# Fitting an antibody to a DUF982 domain

The surface this antibody covers is a largely hydrophobic patch of helices, edged by charged side chains and the target's N-terminal loop. The target is a DUF982 domain-containing protein from Rhizobiaceae, and the binder is an Fv with a heavy and a light chain.

Target: MDPKFWNKPICFEAASSQEWRIVNSTAEAALILMNQWPLASGKKLVKAKKVCIKVLEGKRSVDKARVAFMKAAKEARIPVEG

Starting design: VH: QVQLQESGPGLVKPSETLSLTCTVSGGSVVDHFHLWGWIRQPPGKGLEWIGSIYGTDITAYNPSLKSRVTISVDTSKNQFSLKMNSMTAADTAVYYCARFGFIFGSSGINPLTLSVDYWGQGTLVTVSS VL: QSALTQPPSVSGAPGQRVAISCTGSSANTESINDVHWYQQLPRTAPKLLIYGSDKRPSGVPDRFSGSQSGTSASLVITGLQPEDEADYFCQSSDFLTMTTVFGTGTKVTVL

In silico complex, binder last:
């Protein structure tokens, strides 16, 4: 299956390690949102998870997932550069 | 063809730590298309998923084992590993390494699922007092 | 994680039809994600038999079929043959949580 790579990666600072990480695919972003996210809830978090699934199904463009991940990171106050 | 090969000790003493390694050939453990994991089978019993890893650091574990399991990746050797602490006789089993592929289905709330498309041959680990 | 329940054993004579059920735990789901099936011949690793509830990988005979509705999935073997004597496991998973649950397993005996 296609992980739906982004044309432009996102760098973010992981809260647990304070190390900068790079995410460059929708599949990776979805797994981070579900398994390594500092918030258990949030409107942007919920939206980002849903958008990532739609993109992985081929029903939305990869840019929608990239934007949704950025918005979820800002909601969680995660330093992010895109 | 992808091939998976388990390596590690066949005998572990009670309370000690199991350490197993799976060597992957014909593909990359960080290929972005697959998850890698461990499944065990006690003699005469069923299959139990232990845990999985995506990339180098995105992990999930069976809740019943989570407190004593660690899965890690060594990209330079193209390997992934299982460490399981505090072994008991109940942990005696055949341990398989496995590759998980993505499957889109039409049922359930989440249409994206995982299936095991490659299994190692399995290695018996006996916990002997 | 909820278990998937299968009958411990089923049996049939050569040429007959057998069916193996795989049912999700009642407390957690009104339906289950698509189920995959594995055949495990004696002293061997499991092998993928059916994926996405009803699809056969290349090399799997068409006498094996799967179906799924609600909280239950079914594997059917028609034209049962002696080499079909094995253990059969269903499996469900969720990509986002990366979790995987195997069924309790069914031994198929050919009489």
């Amino acid at each position: 299956m296609d992980p739906k790579f982004w044309n432009k990666p996102i760098c973010f600072e992981a809260a647990s390690s304070q190390e900068w990480r790079i995410v460059n695919s929708t599949a990776e972003a979805a797994l981070i949102l579900m398994n390594q996210w500092p918030l258990a809830s949030g409107k942007k978090l919920v939206k980002a998870k849903k958008v990532c699934i739609k993109v992985l199904e081929g029903k939305r463009s990869v840019d929608k997932a990239r934007v949704a991940f950025m918005k979820a990171a800002k909601e969680a106050r995660i330093p992010v550069e895109g | 063809q992808v091939q998976l090969q388990e390596s590690g000790p066949g005998l572990v003493k009670p309370s000690e730590t199991l350490s197993l390694t799976c060597t992957v050939s014909g593909g990359s453990v960080v290929d972005h298309f697959h998850l890698w994991g461990w499944i065990r089978q006690p003699p005469g019993k069923g299959l139990e998923w232990i845990g999985s890893i995506y990339g180098t650091d995105i992990t999930a574990y069976n809740p019943s084992l989570k407190s004593r399991v660690t899965i890690s990746v060594d990209t330079s050797k193209n390997q992934f590993s299982l460490k399981m602490n505090s072994m008991t006789a109940a942990d005696t089993a055949v341990y398989y390494c496995a590759r998980f592929g993505f499957i889109f289905g039409s049922s359930g709330i989440n249409p994206l699922t995982l299936s095991v498309d490659y299994w190692g041959q399995g290695t018996l680990v006996t916990v002997s007092s | 994680q909820s278990a998937l329940t299968q009958p411990p054993s089923v049996s049939g004579a050569p040429g007959q039809r057998v069916a193996i059920s795989c049912t999700g735990s009642s407390a957690n789901t009104e339906s289950i994600n698509d189920v995959h099936w594995y055949q495990q011949l004696p002293r061997t690793a499991p092998k993928l038999l059916i994926y996405g509830s009803d699809k056969r990988p290349s090399g799997v005979p068409d006498r094996f079929s799967g179906s799924q509705s609600g909280t239950s999935a079914s594997l059917v073997i028609t034209g049962l043959q002696p080499e079909d004597e094995a253990d059969y496991f269903c499996q469900s998973s969720d990509f986002l949580t990366m979790t995987t649950v195997f069924g309790t397993g069914t031994k198929v005996t050919v009489l």

Numbering runs sequentially along each chain, without an antibody numbering scheme. Binder residues are marked heavy or light; all others are the target's. Every structure and binding outcome here is computed, and nothing is measured.

## Heavy Y54E and light M98Y

Heavy Y54, in CDR-H2, rests against E28 and L31, and light M98, in CDR-L3, also meets L31. With both replacements, predicted binding goes down relative to the starting design. No reliable pose emerges. Losing the tyrosine ring may uncover L31, though either replacement could be responsible.

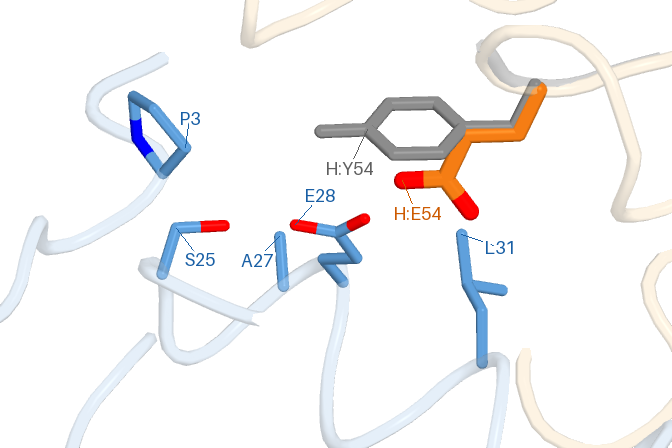
Heavy Y54E is overlaid on the earlier pose near E28 and L31, with the old side chain gray, the new one orange and target residues blue. Each close-up shows one of several predicted models, with close polar atoms joined by dashes; the description keeps to bonds found in a majority of the models.

## Heavy I58V

Heavy I58, in CDR-H2, lies against L31. Valine here makes for a worse predicted binder, and its placement is uncertain. Valine is just one carbon smaller, which suggests that covering L31 takes isoleucine's full reach.

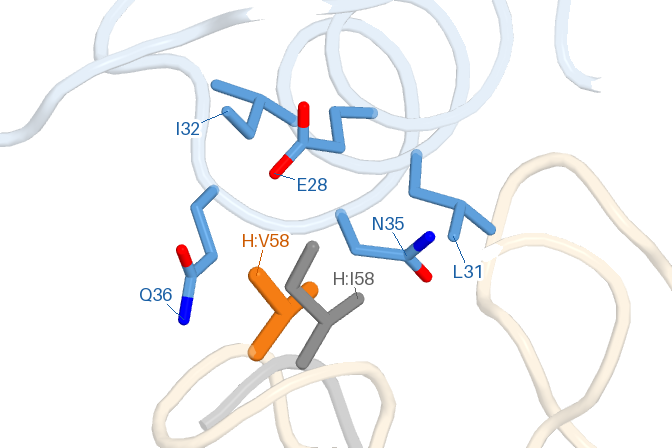
Heavy I58V is shown near L31, N35 and Q36.

## Heavy Y54R and light L96H

Heavy Y54 contacts E28 and L31. Light L96, in CDR-L3, nestles among A30, M34 and I53, with a backbone hydrogen bond to N35. The variant's predicted affinity comes out behind the start, with no trustworthy pose. Arginine could in principle pair with E28, but the replacements put polar groups at hydrophobic sites, a plausible cost.

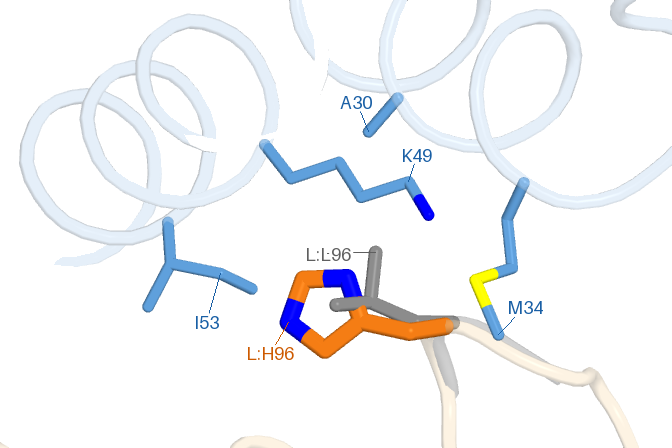
Light L96H is overlaid on the earlier pose near A30, M34 and I53.

## Light F95L

Light F95, in CDR-L3, spans A27, L31 and L56. With leucine, modelled binding is weaker than at the start, and the complex cannot be placed with confidence. Leucine is hydrophobic too, so the ring's size and flat shape probably matter.

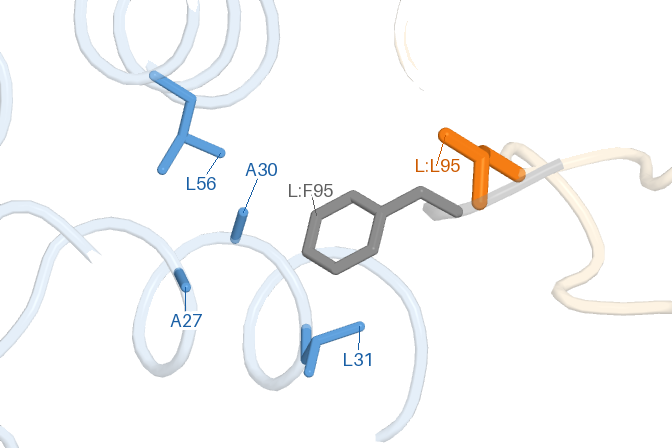
Light F95L is overlaid on the earlier pose near A27, L31 and L56.

## Heavy H32N and light F95Y

Heavy H32, in CDR-H1, leans on F5, while light F95 covers A27, L31 and L56. Predicted binding drops with this pair, and the pose is unresolved. Tyrosine's hydroxyl may fit poorly in a site shaped for phenylalanine, or asparagine may cover F5 less well.

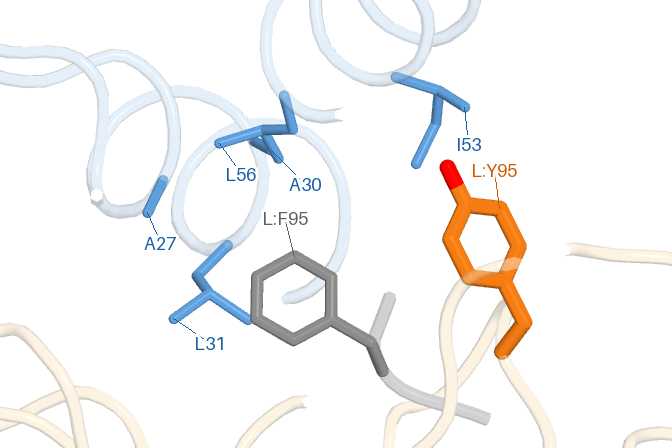
Light F95Y is overlaid on the earlier pose near A27, L31 and L56.

## Heavy Y54N and heavy P111I

Heavy Y54 sits on E28 and L31, and heavy P111, in CDR-H3, only grazes E57. These replacements make for a poorer predicted binder, with no dependable pose. The tyrosine ring is again missing, but removing proline could also loosen the loop.

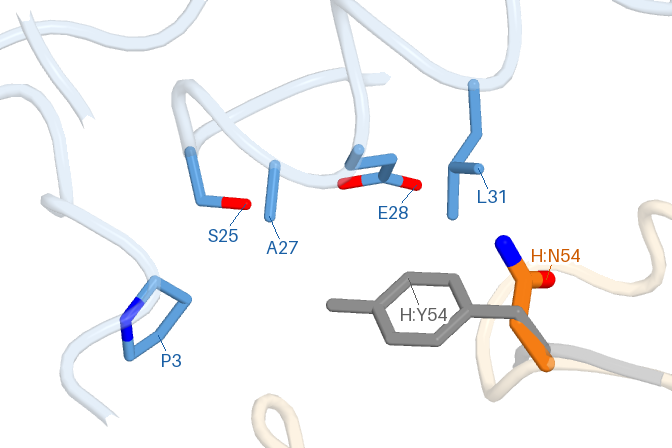
Heavy Y54N is overlaid on the earlier pose near E28 and L31.

## Heavy F102L

Heavy F102, in CDR-H3, touches M1. The variant's predicted affinity comes out ahead, making it the best design so far. Leucine keeps the M1 contact, while heavy L112 loses M1 and light F95 loses L56. A ring seems unnecessary beside this flexible methionine, but the contacts do not explain the gain.

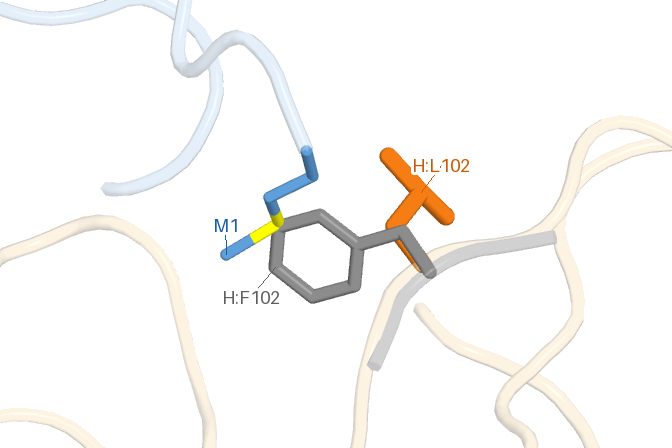
Heavy F102L is shown beside M1.

## Heavy F33L and heavy Y54K

Heavy F33, in CDR-H1, now lies against M1, P3 and F5, and heavy Y54 against E28 and L31. Modelled binding of this variant is far weaker than that of the best design so far. No convincing pose is found. Removing both rings probably strips packing from the N-terminal loop and the helix at once.

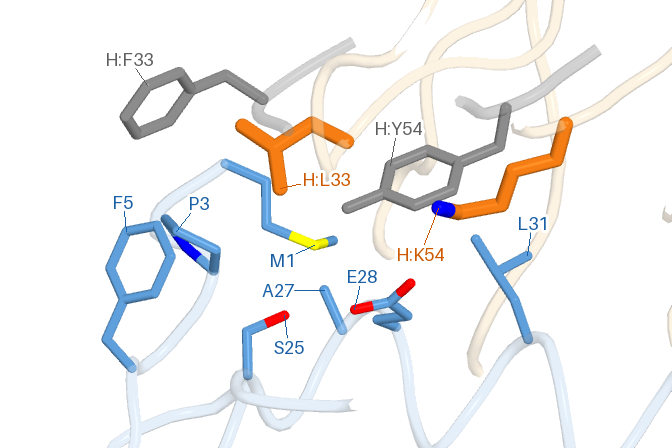
Heavy F33L and Y54K are shown with P3, F5, E28 and L31.

## Heavy D57P and light L96F

Heavy D57, in CDR-H2, forms a salt bridge with R21 and a backbone hydrogen bond to Q36. Light L96 contacts A30, M34, I53 and N35. Predicted binding falls sharply with these replacements.

Both backbone hydrogen bonds survive, and phenylalanine keeps leucine's partners. However, the salt bridge disappears, and light T97 loses its contact with M34. The lost charge pair is a likely cost, though the bulkier ring may contribute.

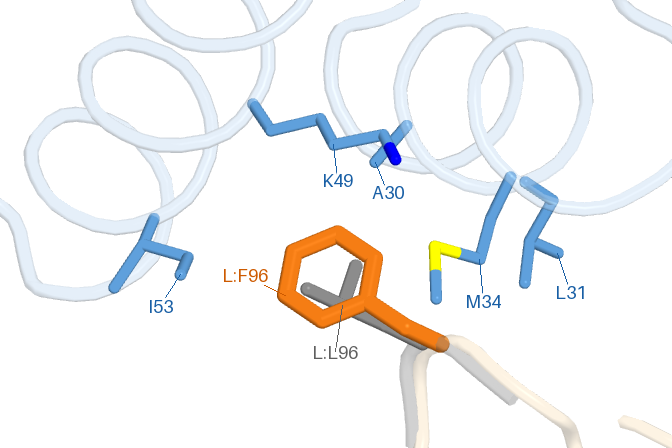
Light L96F is shown among A30, M34 and I53.

## Heavy F33W and light L96T

Heavy F33 covers M1, P3 and F5, and light L96 fills the space by A30, M34 and I53. The pair makes for a much worse predicted binder, whose pose stays uncertain. Tryptophan may crowd the N-terminal loop, while short, polar threonine may leave the hydrophobic site underfilled.

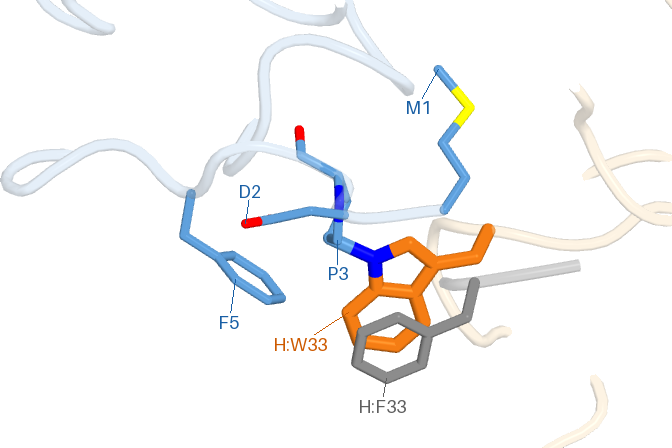
Heavy F33W is shown near M1, P3 and F5.

## Heavy F33Y and heavy S106T

Heavy F33 meets M1, P3 and F5, whereas heavy S106, in CDR-H3, has no lasting contact. Predicted affinity comes out ahead, and both replacements join heavy F102L in the best design so far.

Tyrosine keeps M1 and P3 but leaves F5, threonine stays off the target, and heavy I58 gains Q36. Tyrosine largely preserves the ring's shape, and threonine may stiffen the loop, but neither can be credited alone.

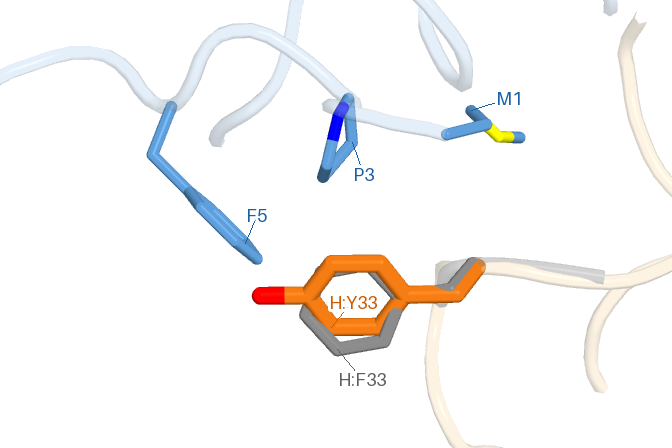
Heavy F33Y is shown near M1, P3 and F5.

## Heavy L112N

Heavy L112, in CDR-H3, now rests on I53. With asparagine, modelled binding is weaker than that of the best design so far. The new side chain only brushes I53 and E57, although heavy Y33 gains F5 and light L96 gains A30. Asparagine may offer too little nonpolar surface to reach I53 well.

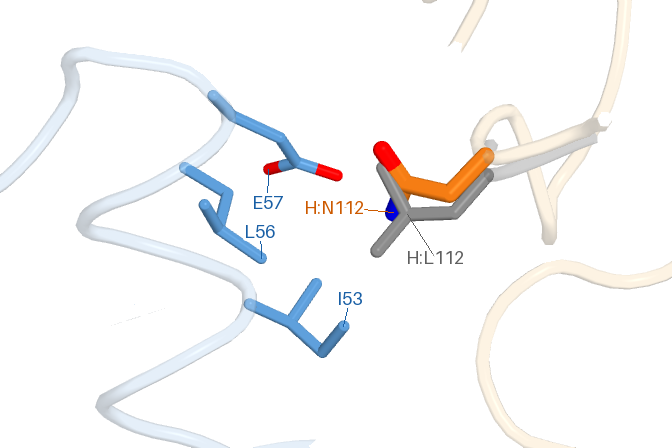
Heavy L112N is shown near I53, L56 and E57.

## Light N33H and light T100S

Neither light N33, in CDR-L1, nor light T100, in CDR-L3, touches the target consistently. Predicted binding goes up, and both replacements are carried forward. The new residues also make no stable contact, so the interface offers no explanation; an indirect effect on loop shape is possible.

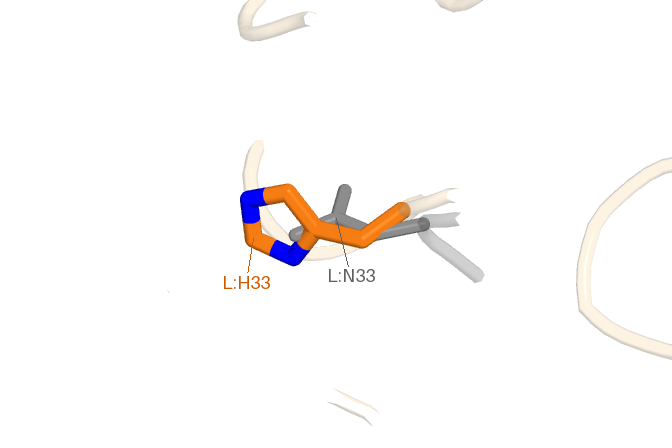
Light N33H is shown, with no target residue close enough to draw.

## Heavy Y54L and light L96I

Heavy Y54 contacts E28 and L31, while light L96 contacts M34 and I53 and hydrogen bonds to N35. These replacements make for a far worse predicted binder.

The pose shifts. Heavy L54 keeps only L31, and light I96 keeps M34 and N35 but loses I53. Heavy H32 moves from F5 to hydrogen bond with E28, and light F95 gains M34, while heavy D57 loses Q36 and heavy I58 loses L31. Both new side chains are hydrophobic, so shape seems to matter at one site or both.

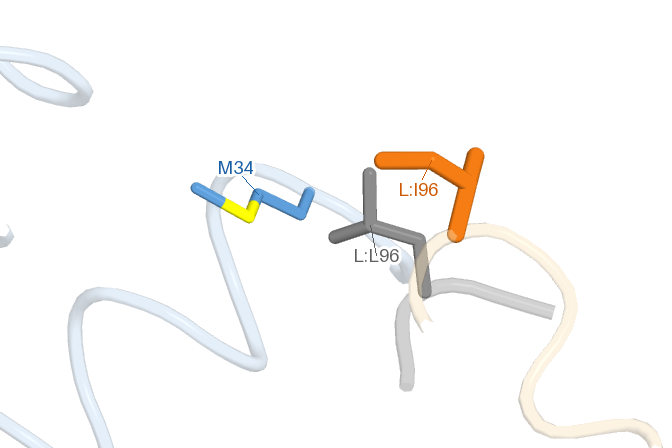
Light L96I is shown near M34, with the old binder overlaid on the new pose.

## Heavy Y33F and heavy L112V

In the best design so far, heavy Y33 touches P3 and F5, and heavy L112 touches I53 and L56. The variant's predicted affinity comes out far behind.

Phenylalanine adds M1, and light F95 and L96 gain L56 and A30 respectively. Valine keeps only I53, and heavy F104 loses E57. Valine's short reach may hurt, as may undoing the tyrosine. Added contacts evidently need not improve a prediction.

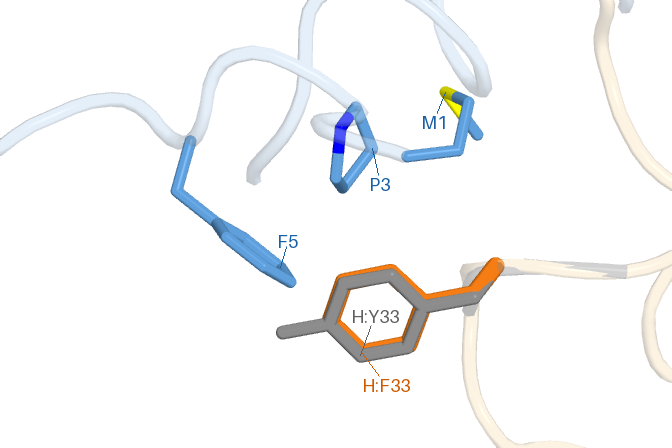
Heavy Y33F is shown near M1, P3 and F5.

## Heavy T106S and heavy N110F

Heavy T106 and N110 both sit in CDR-H3 without a persistent target contact. Modelled binding of this variant is weaker than that of the best design so far. Neither new residue engages the target, so contacts leave the loss unexplained. The loop's conformation may be affected.

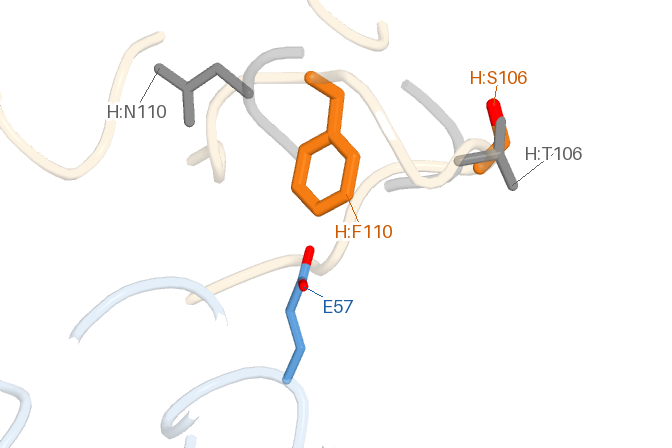
Heavy N110F and T106S are shown with E57.

## Heavy G101K and heavy L112E

Heavy G101, in CDR-H3, has no regular contact, and heavy L112 lies against I53 and L56. With this pair, predicted binding rises, and both replacements are kept.

Lysine grazes M1, and glutamate holds I53 but not L56. Heavy L102 gains L56, heavy H32 gains P3 and light F95 gains I53, while heavy P111 loses E57. Glutamate's longer carbon stem may serve I53 better than asparagine or valine does, and replacing glycine may steady the loop. Their contributions cannot be separated.

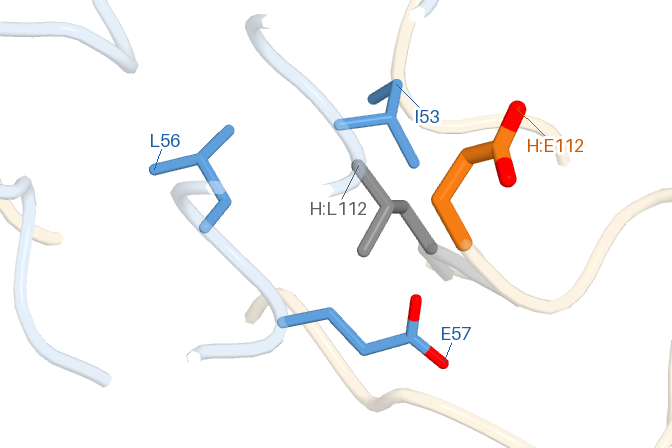
Heavy L112E is shown near I53, L56 and E57.

## The resulting design

The best design overall carries heavy F33Y, G101K, F102L, S106T and L112E, with light N33H and T100S. It is predicted to bind far better than the start, with a confidently modelled interface.

Final design: VH: QVQLQESGPGLVKPSETLSLTCTVSGGSVVDHYHLWGWIRQPPGKGLEWIGSIYGTDITAYNPSLKSRVTISVDTSKNQFSLKMNSMTAADTAVYYCARFKLIFGTSGINPETLSVDYWGQGTLVTVSS VL: QSALTQPPSVSGAPGQRVAISCTGSSANTESIHDVHWYQQLPRTAPKLLIYGSDKRPSGVPDRFSGSQSGTSASLVITGLQPEDEADYFCQSSDFLTMTSVFGTGTKVTVL

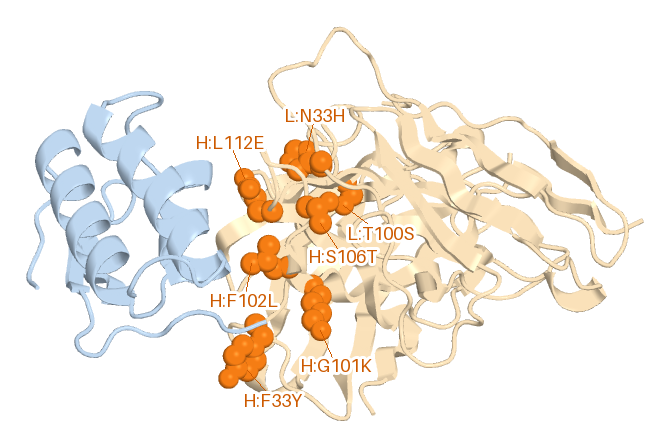
The final complex shows the target in pale blue, the binder in pale orange and the side chains that differ from the start as orange spheres.

## What this target wants

The predictions favor a closely fitted hydrophobic center: phenylalanine at light 95 over A27, L31, I53 and L56, leucine at light 96 among A30, M34 and I53, and isoleucine at heavy 58 on L31. They also favor keeping heavy Y54 across E28 and L31, and heavy D57 paired with R21, although these two and light L96 are only ever changed alongside another residue.

At the N-terminal loop, they favor leucine at heavy 102 and a tyrosine-sized ring at heavy 33, beside heavy H32. Heavy F104, never replaced, covers I53, L56 and E57. Heavy 112 seems to need enough reach to meet I53, and accepts glutamate in company with heavy K101.

The predictions argue against shortening the side chains around L31, giving up the R21 salt bridge, or assuming that one hydrophobic residue can stand in for another. The gains they favor come from adjusting the surrounding loops while that center stays intact.